Student: The binder covers a mostly helical surface on a bacterial DUF3173 domain-containing protein, where hydrophobic side chains lie among acidic ones.

The target sequence is MSKKTVNHKKLMELGFPEHTSRDIIRQAKAIAVQEFKETSVFSNNMIELSKSPFENARLDLAPTYIVEDLLGFRLLSE

The starting minibinder, 72 residues long, is DPELVRRIRRLIDRLARLARRVGDPRQRALLLSYIRTSRRVARDFIGGRKSSLDVRVAMYYLKRSIRNVEAQ

In silico complex, binder last:
Amino acid sequence: MSKKTVNHKKLMELGFPEHTSRDIIRQAKAIAVQEFKETSVFSNNMIELSKSPFENARLDLAPTYIVEDLLGFRLLSE
Amino acid sequence: DPELVRRIRRLIDRLARLARRVGDPRQRALLLSYIRTSRRVARDFIGGRKSSLDVRVAMYYLKRSIRNVEAQ
Repeated sequence: MSKKTVNHKKLMELGFPEHTSRDIIRQAKAIAVQEFKETSVFSNNMIELSKSPFENARLDLAPTYIVEDLLGFRLLSE
Repeated sequence: DPELVRRIRRLIDRLARLARRVGDPRQRALLLSYIRTSRRVARDFIGGRKSSLDVRVAMYYLKRSIRNVEAQ
């Protein structure tokens, strides 16, 4: 069963260089934050917007499903 | 990678068609912004100024925007 989040070290285990791995995580985190903002705009939902944990620049975690979309393949846990 | 360019172009065209039918001006402006950015990213990728990751990021936003509009 795949984990819900993934860090850059997992990407390095797959063979990506460190800079590439970190860039993928950074971009996936940015997507997650923007996805949260767009949900509020499209749904016309006025419920209080909470800060996404992915807005934290020091957090080395991104949603697995976003990373998988960027890579074009699944990160299946074995 | 000519296949990646074809894929993003198809997504751009699909979202452009959907955006014409969106009545909410805020939503339409956001969709048009993604389209403009994605066209620029595709041009820059062809010219060697953007990576395949940049294209895949743009494609993510395009695909999600298409899903959101179609769910309405």

How do they meet?

Tutor: The binder's helix 3 lies across target I24, I31 and L70, forming salt bridges to target E35, E38 and D69. Its helix 2 covers target Q34, E38 and F42. Both structures and binding changes here come from prediction, with no laboratory measurement. Each variant mutates the baseline, meaning the best binder so far.

Student: What happens with L30T, Y34K and R64N?

Tutor: Predicted binding is sharply reduced. In the baseline, all three positions touch target E38: L30 by packing, Y34 through a hydrogen bond and R64 through a salt bridge. The variant cannot be placed reliably, perhaps because that cluster is disrupted.

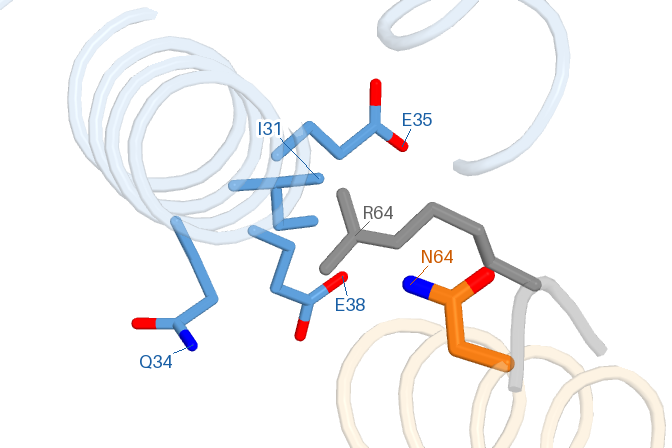
R64N is shown with the old side chain in gray, the new in orange, and target I31, Q34, E35 and E38 in blue. Only one of the repeated predictions is pictured each time, with dashes for its possible hydrogen bonds; the text counts only contacts that most of the models share.

Student: And L53P with Y61G?

Tutor: That is expected to be a much weaker binder. Binder L53 rests against target D23, I24 and L70, and binder Y61 against target I31 and Q34. Proline and glycine probably sacrifice that packing and destabilize helix 3.

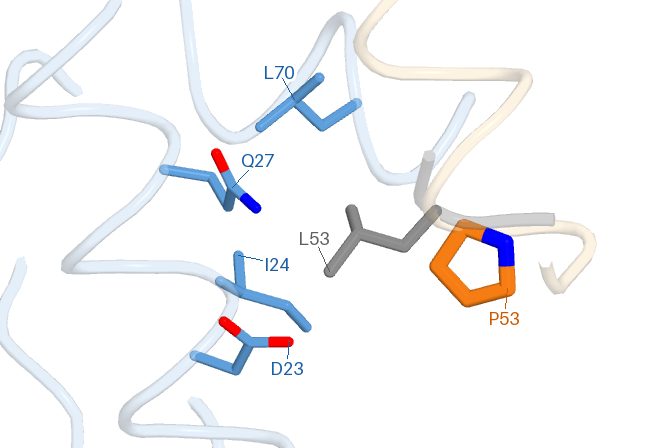
L53P is overlaid on the baseline pose beside target D23, I24, Q27 and L70.

Student: How about Q27H and Y60W?

Tutor: The pair comes out far behind in the prediction. Binder Q27 touches target F42, while binder Y60 fits against target I31, I66 and D69. Tryptophan may be too bulky there, though histidine could also be responsible.

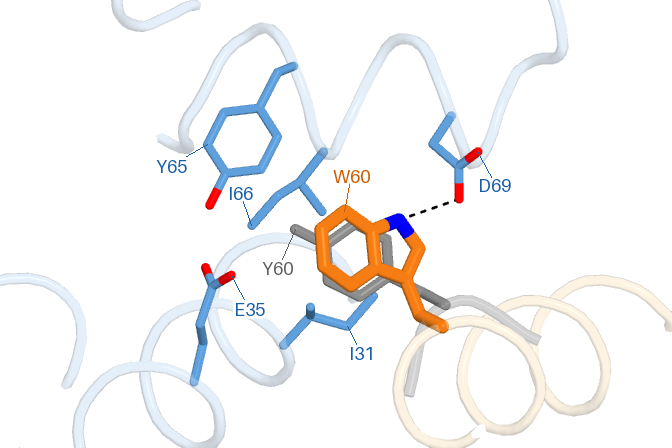
Y60W appears among target I31, E35, Y65, I66 and D69.

Student: What do Q27L, K63R and R64L do?

Tutor: They are predicted to diminish binding. Leucine cannot keep binder R64's salt bridges to target E35 and E38, and K63R reshapes the partner of target D69. Q27L changes a contact with target F42 too, and without a dependable pose the cause stays unclear.

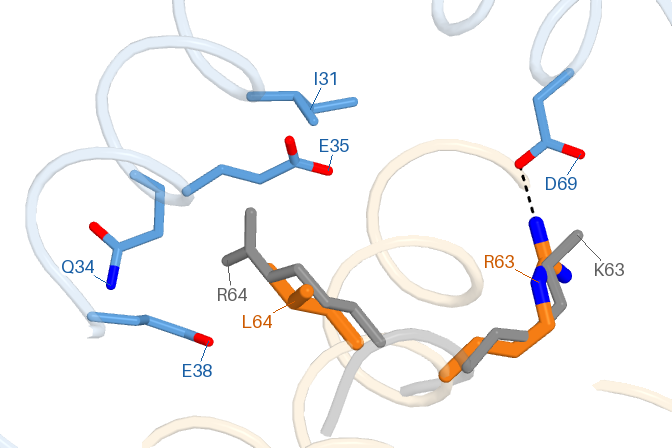
R64L and K63R are drawn with target E35, E38 and D69.

Student: What about L30R, V57L and N68M?

Tutor: These are expected to reduce affinity greatly. Binder V57 nestles against target Q27, I31 and L70, where leucine might crowd. Binder L30 and N68 both touch target F42, so its packing may suffer too.

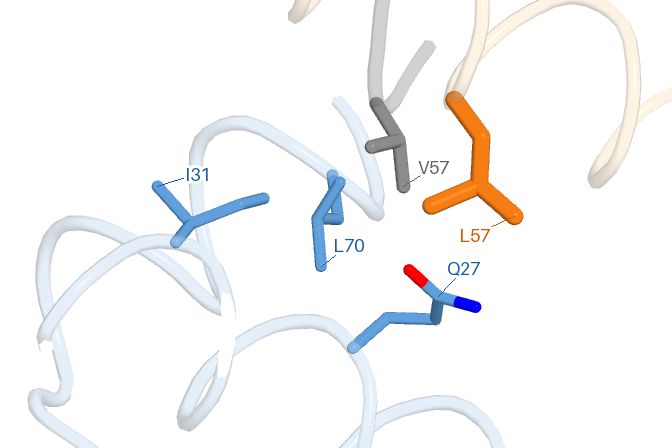
V57L is shown beside target Q27, I31 and L70.

Student: Suppose the mutations are Y34T, R56I and K63Y?

Tutor: Predicted binding falls steeply. Threonine probably cannot reach binder Y34's hydrogen-bond partners, target Q34 and E38. K63Y removes the charge paired with target D69, and R56I shortens a side chain lying on target L70.

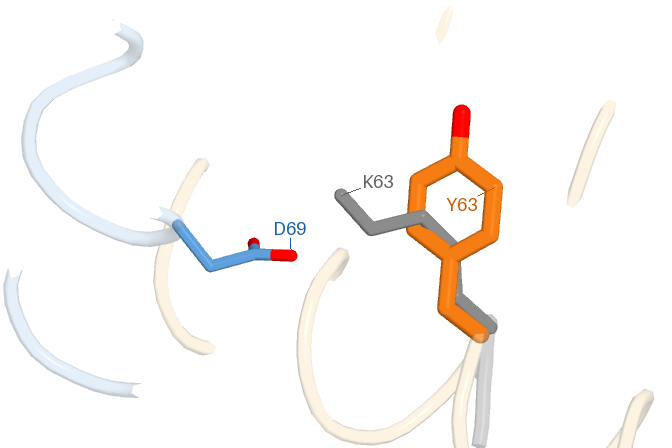
K63Y is superimposed on the baseline pose near target D69.

Student: And Y34E, Y61N and R64Y?

Tutor: This variant lands far behind in the prediction. Y34E puts a negative charge near target E38 while R64Y removes a positive one, plausibly causing repulsion. Y61N also gives up the ring covering target I31.

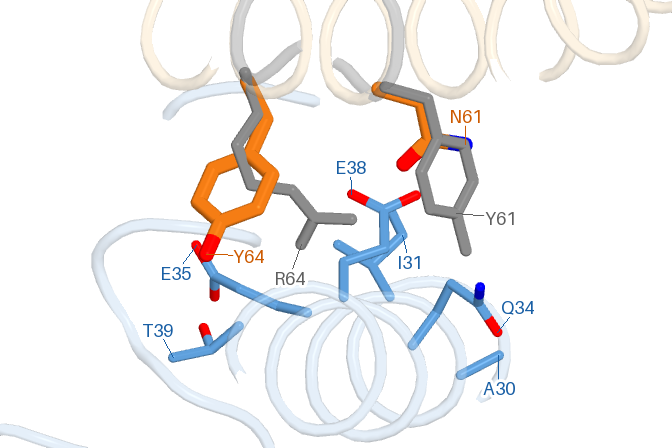
R64Y and Y61N are overlaid on the baseline pose with target I31, Q34, E35 and E38.

Student: How do Y61W, R64K and N68R fare?

Tutor: They are predicted to boost binding greatly, and this variant becomes the baseline. Binder W61 keeps tyrosine's contacts with target I31 and Q34 and adds E35. Binder K64 retains the salt bridge to target E35 but loses E38, which now pairs with binder R68; the old asparagine there touched target F42. A broader ring and redistributed charges may both help, but no mutation is isolated.

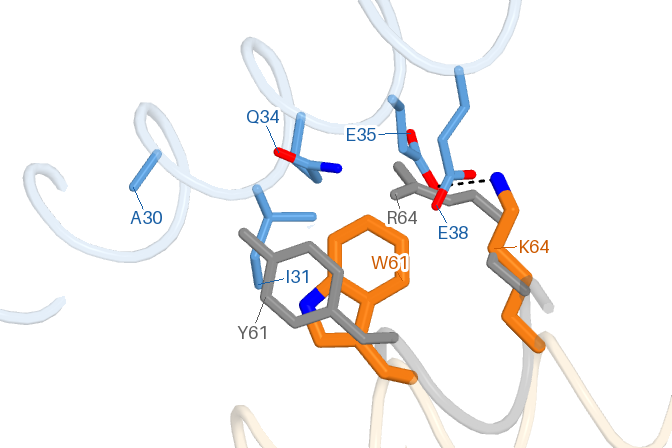
Y61W and R64K appear with target I31, Q34, E35 and E38.

Student: From there, what about R56V, Y60K and W61I?

Tutor: A far weaker binder is expected. In the new baseline, binder R56 hydrogen-bonds to the backbone of target L70, and binder Y60 to target E35. Both binder rings, Y60 and W61, cover target I31, so removing them probably hollows out the interface.

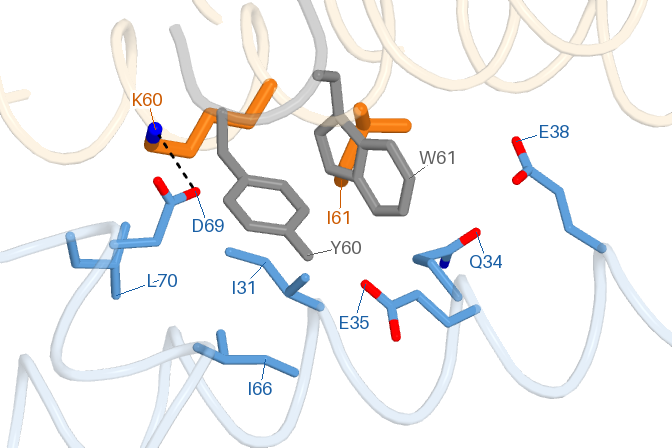
Y60K and W61I are drawn with target I31, Q34, E35, I66 and D69.

Student: What follows from L53R, Y60L and R68M?

Tutor: Predicted binding is greatly reduced. L53R brings charge to a contact with hydrophobic target I24. Y60L removes the hydroxyl bonded to target E35, and R68M the charge paired with target E38. Any of these could matter.

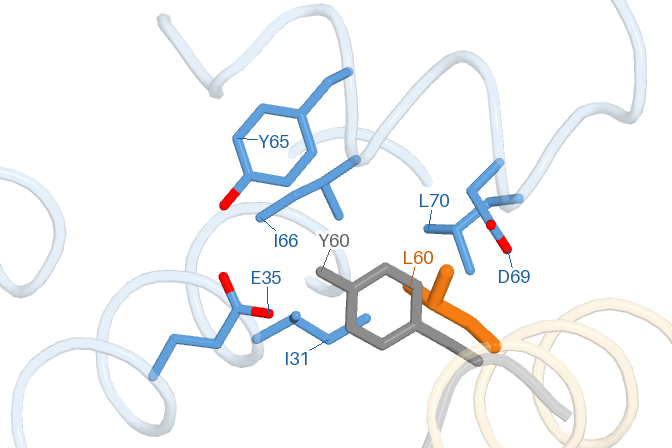
Y60L is laid onto the baseline pose near target I31, E35, I66 and D69.

Student: And L31V, S51T and K64L?

Tutor: These come out ahead in the prediction and are carried forward. Binder L64 still leans on target E35, without lysine's salt bridge. Binder V31 grazes target F42, where leucine made no lasting contact, and loop position 51 stays off the interface. Elsewhere, binder Q27 gains a hydrogen bond to target V41's backbone and binder Y34 gains packing against target E38, while binder R56 loses its hydrogen bond. A small shift in fit might explain the gain.

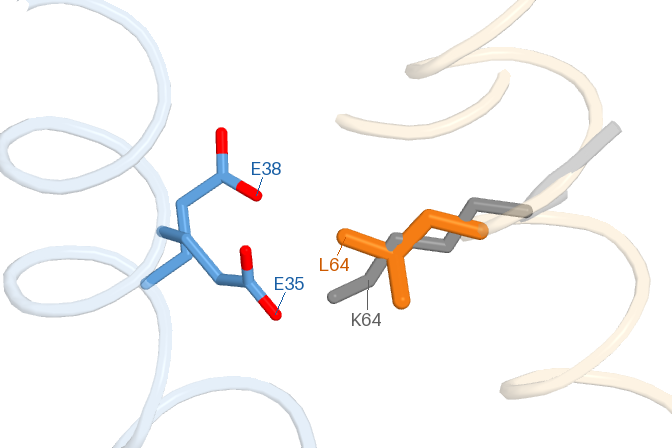
K64L is shown beside target E35 and E38.

Student: What do Q27I and R68L give?

Tutor: They are expected to reduce affinity substantially. Isoleucine's side chain cannot hydrogen-bond to target V41, and leucine cannot form a salt bridge with target E38. The variant has no trustworthy pose to show which change matters.

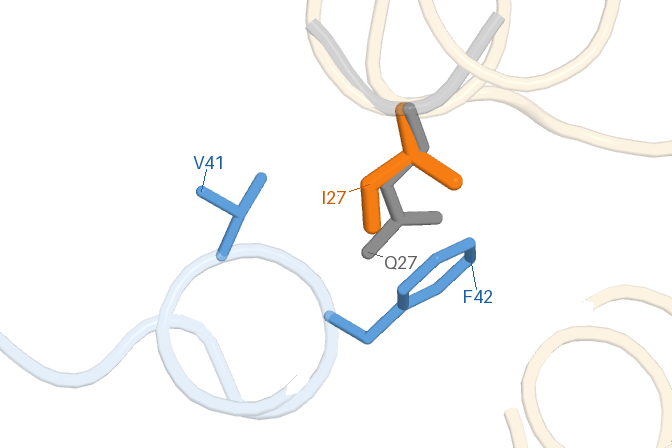
Q27I appears next to target V41 and F42.

Student: How about L30F, I46L and R68L?

Tutor: The prediction puts them far behind. Binder L30 fits against target E38, V41 and F42, where phenylalanine may be too large, while binder I46 makes no stable contact. Losing binder R68's salt bridge is again a suspect.

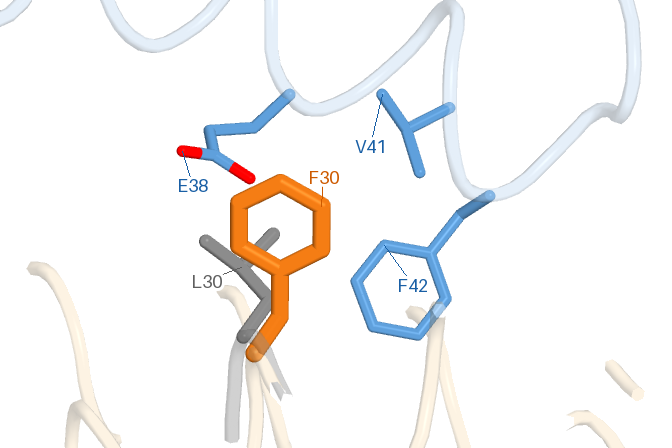
L30F is drawn with target E38, V41 and F42.

Student: And L30N, Y60L and R68E?

Tutor: They are predicted to diminish binding severely. R68E probably turns attraction to target E38 into repulsion. L30N makes a hydrophobic contact polar, and Y60L takes a ring off target I31 and I66.

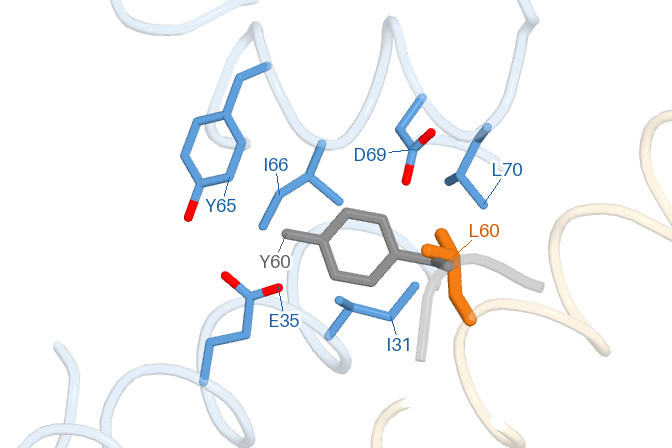
Y60L is shown among target I31, E35, I66 and D69.

Student: What happens with Q27M, L53H and Y60F?

Tutor: This is expected to be a much weaker binder. Y60F keeps the ring but lacks the hydroxyl for target E35. However, L53H also adds polarity near target I24 and L70, and Q27M drops the hydrogen bond to target V41, so the hydroxyl's importance is unproven.

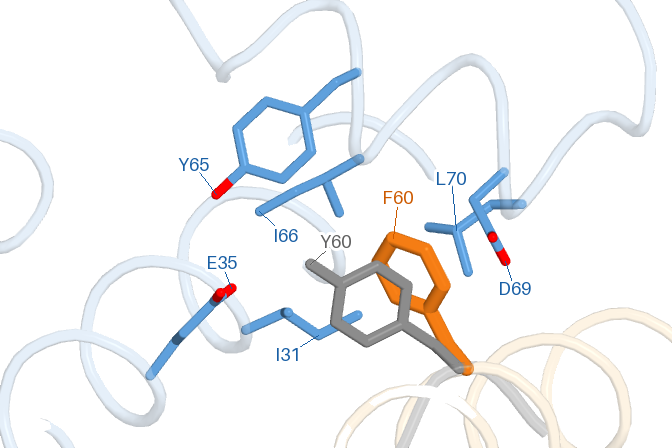
Y60F is superimposed on the baseline pose with target I31, E35, I66 and D69.

Student: What about R26K, Y34R and L53I?

Tutor: Predicted binding is strongly reduced. Binder R26 touches target V41 and binder Y34 hydrogen-bonds to target E38, yet neither replacement holds a contact. Binder I53 keeps only target I24, losing D23, Q27 and L70. Shape seems to matter even between similar side chains.

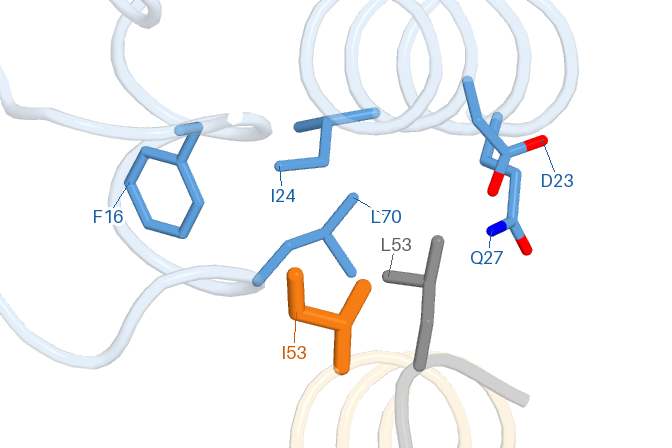
L53I appears with target F16, D23, I24, Q27 and L70.

Student: And Q27L with S33K?

Tutor: The pair is expected to enhance affinity and joins the baseline. Binder L27 stays against target F42 but gives up target V41, hydrogen bond included. Binder position 33 has no lasting contact before or after. Binder Y60 regains packing against target E35, and binder R68 shifts its packing from target F42 to E38. Leucine plausibly suits the aromatic surface, though lysine could help indirectly.

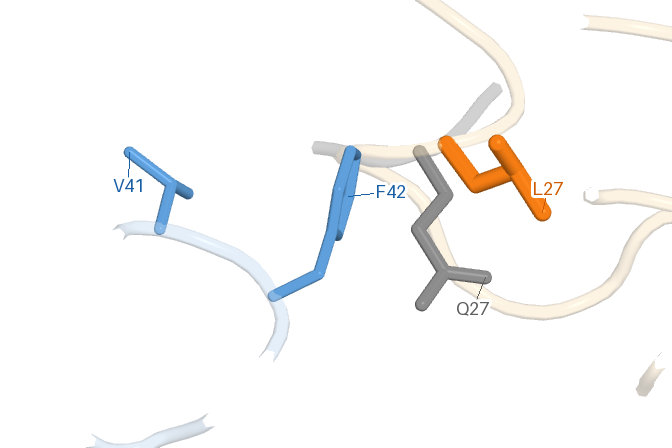
Q27L is drawn beside target V41 and F42.

Student: How do W61Y and K63N fare?

Tutor: They fall far behind in the prediction. W61Y shrinks the ring covering target I31, Q34 and E35, while K63N removes the salt bridge to target D69. Either loss could loosen helix 3's hold.

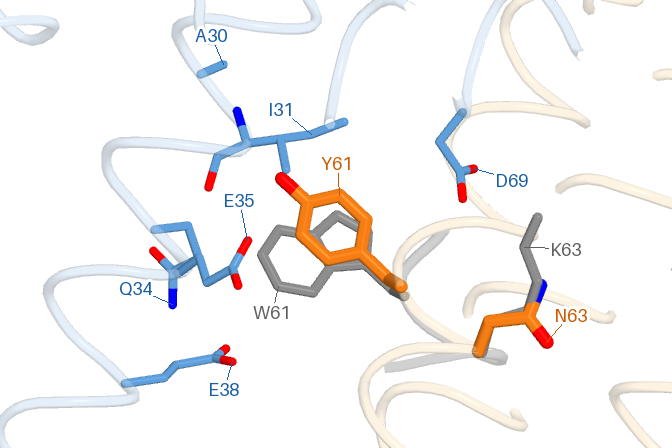
W61Y and K63N are overlaid on the baseline pose near target I31, Q34, E35 and D69.

Student: What about R56L and Y60Q?

Tutor: Predicted binding drops markedly. R56L alters the contact with target L70, and glutamine probably cannot reproduce binder Y60's broad packing across target I31, E35, I66 and D69.

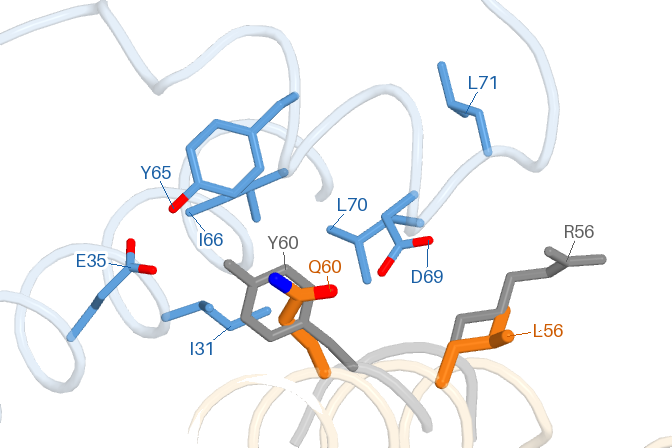
Y60Q and R56L are shown with target I31, E35, I66, D69 and L70.

Student: Which design is best overall?

Tutor: The one carrying Q27L, L31V, S33K, S51T, Y61W, R64L and N68R, which is expected to be a far stronger binder than the start.

Its sequence is DPELVRRIRRLIDRLARLARRVGDPRLRALVLKYIRTSRRVARDFIGGRKTSLDVRVAMYWLKLSIRRVEAQ

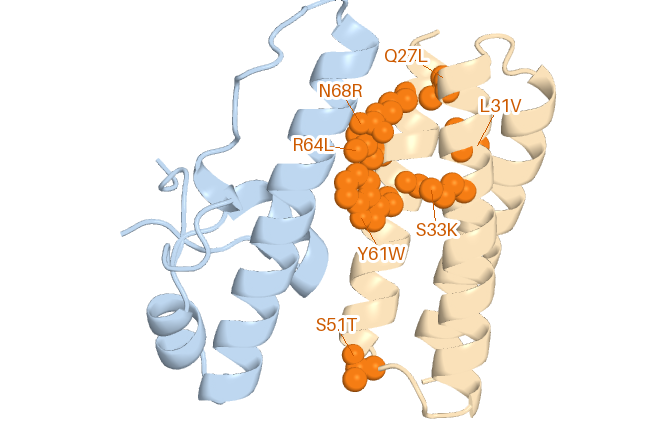
The final complex has the target in pale blue and the binder in pale orange, with side chains changed from the start as orange spheres.

Student: So what does this target want from a binder?

Tutor: Because the mutations come in groups, individual preferences are inferences. On binder helix 3, the predictions favor aromatic Y60 and W61 over target I31, with aliphatic L53 near target I24 and compact V57 against target Q27. They favor positive K63 and R68 opposite target D69 and E38, and long R56 on target L70. Binder position 64 can do without a charge, at least with R68 present.

On binder helix 2, they favor leucines at 27 and 30 against target F42, Y34 hydrogen-bonding to target E38, and R26 reaching target V41. They disfavor helix breakers, shrinking the central rings, polar or differently shaped replacements for binder L30 and L53, and acidic side chains facing target E38.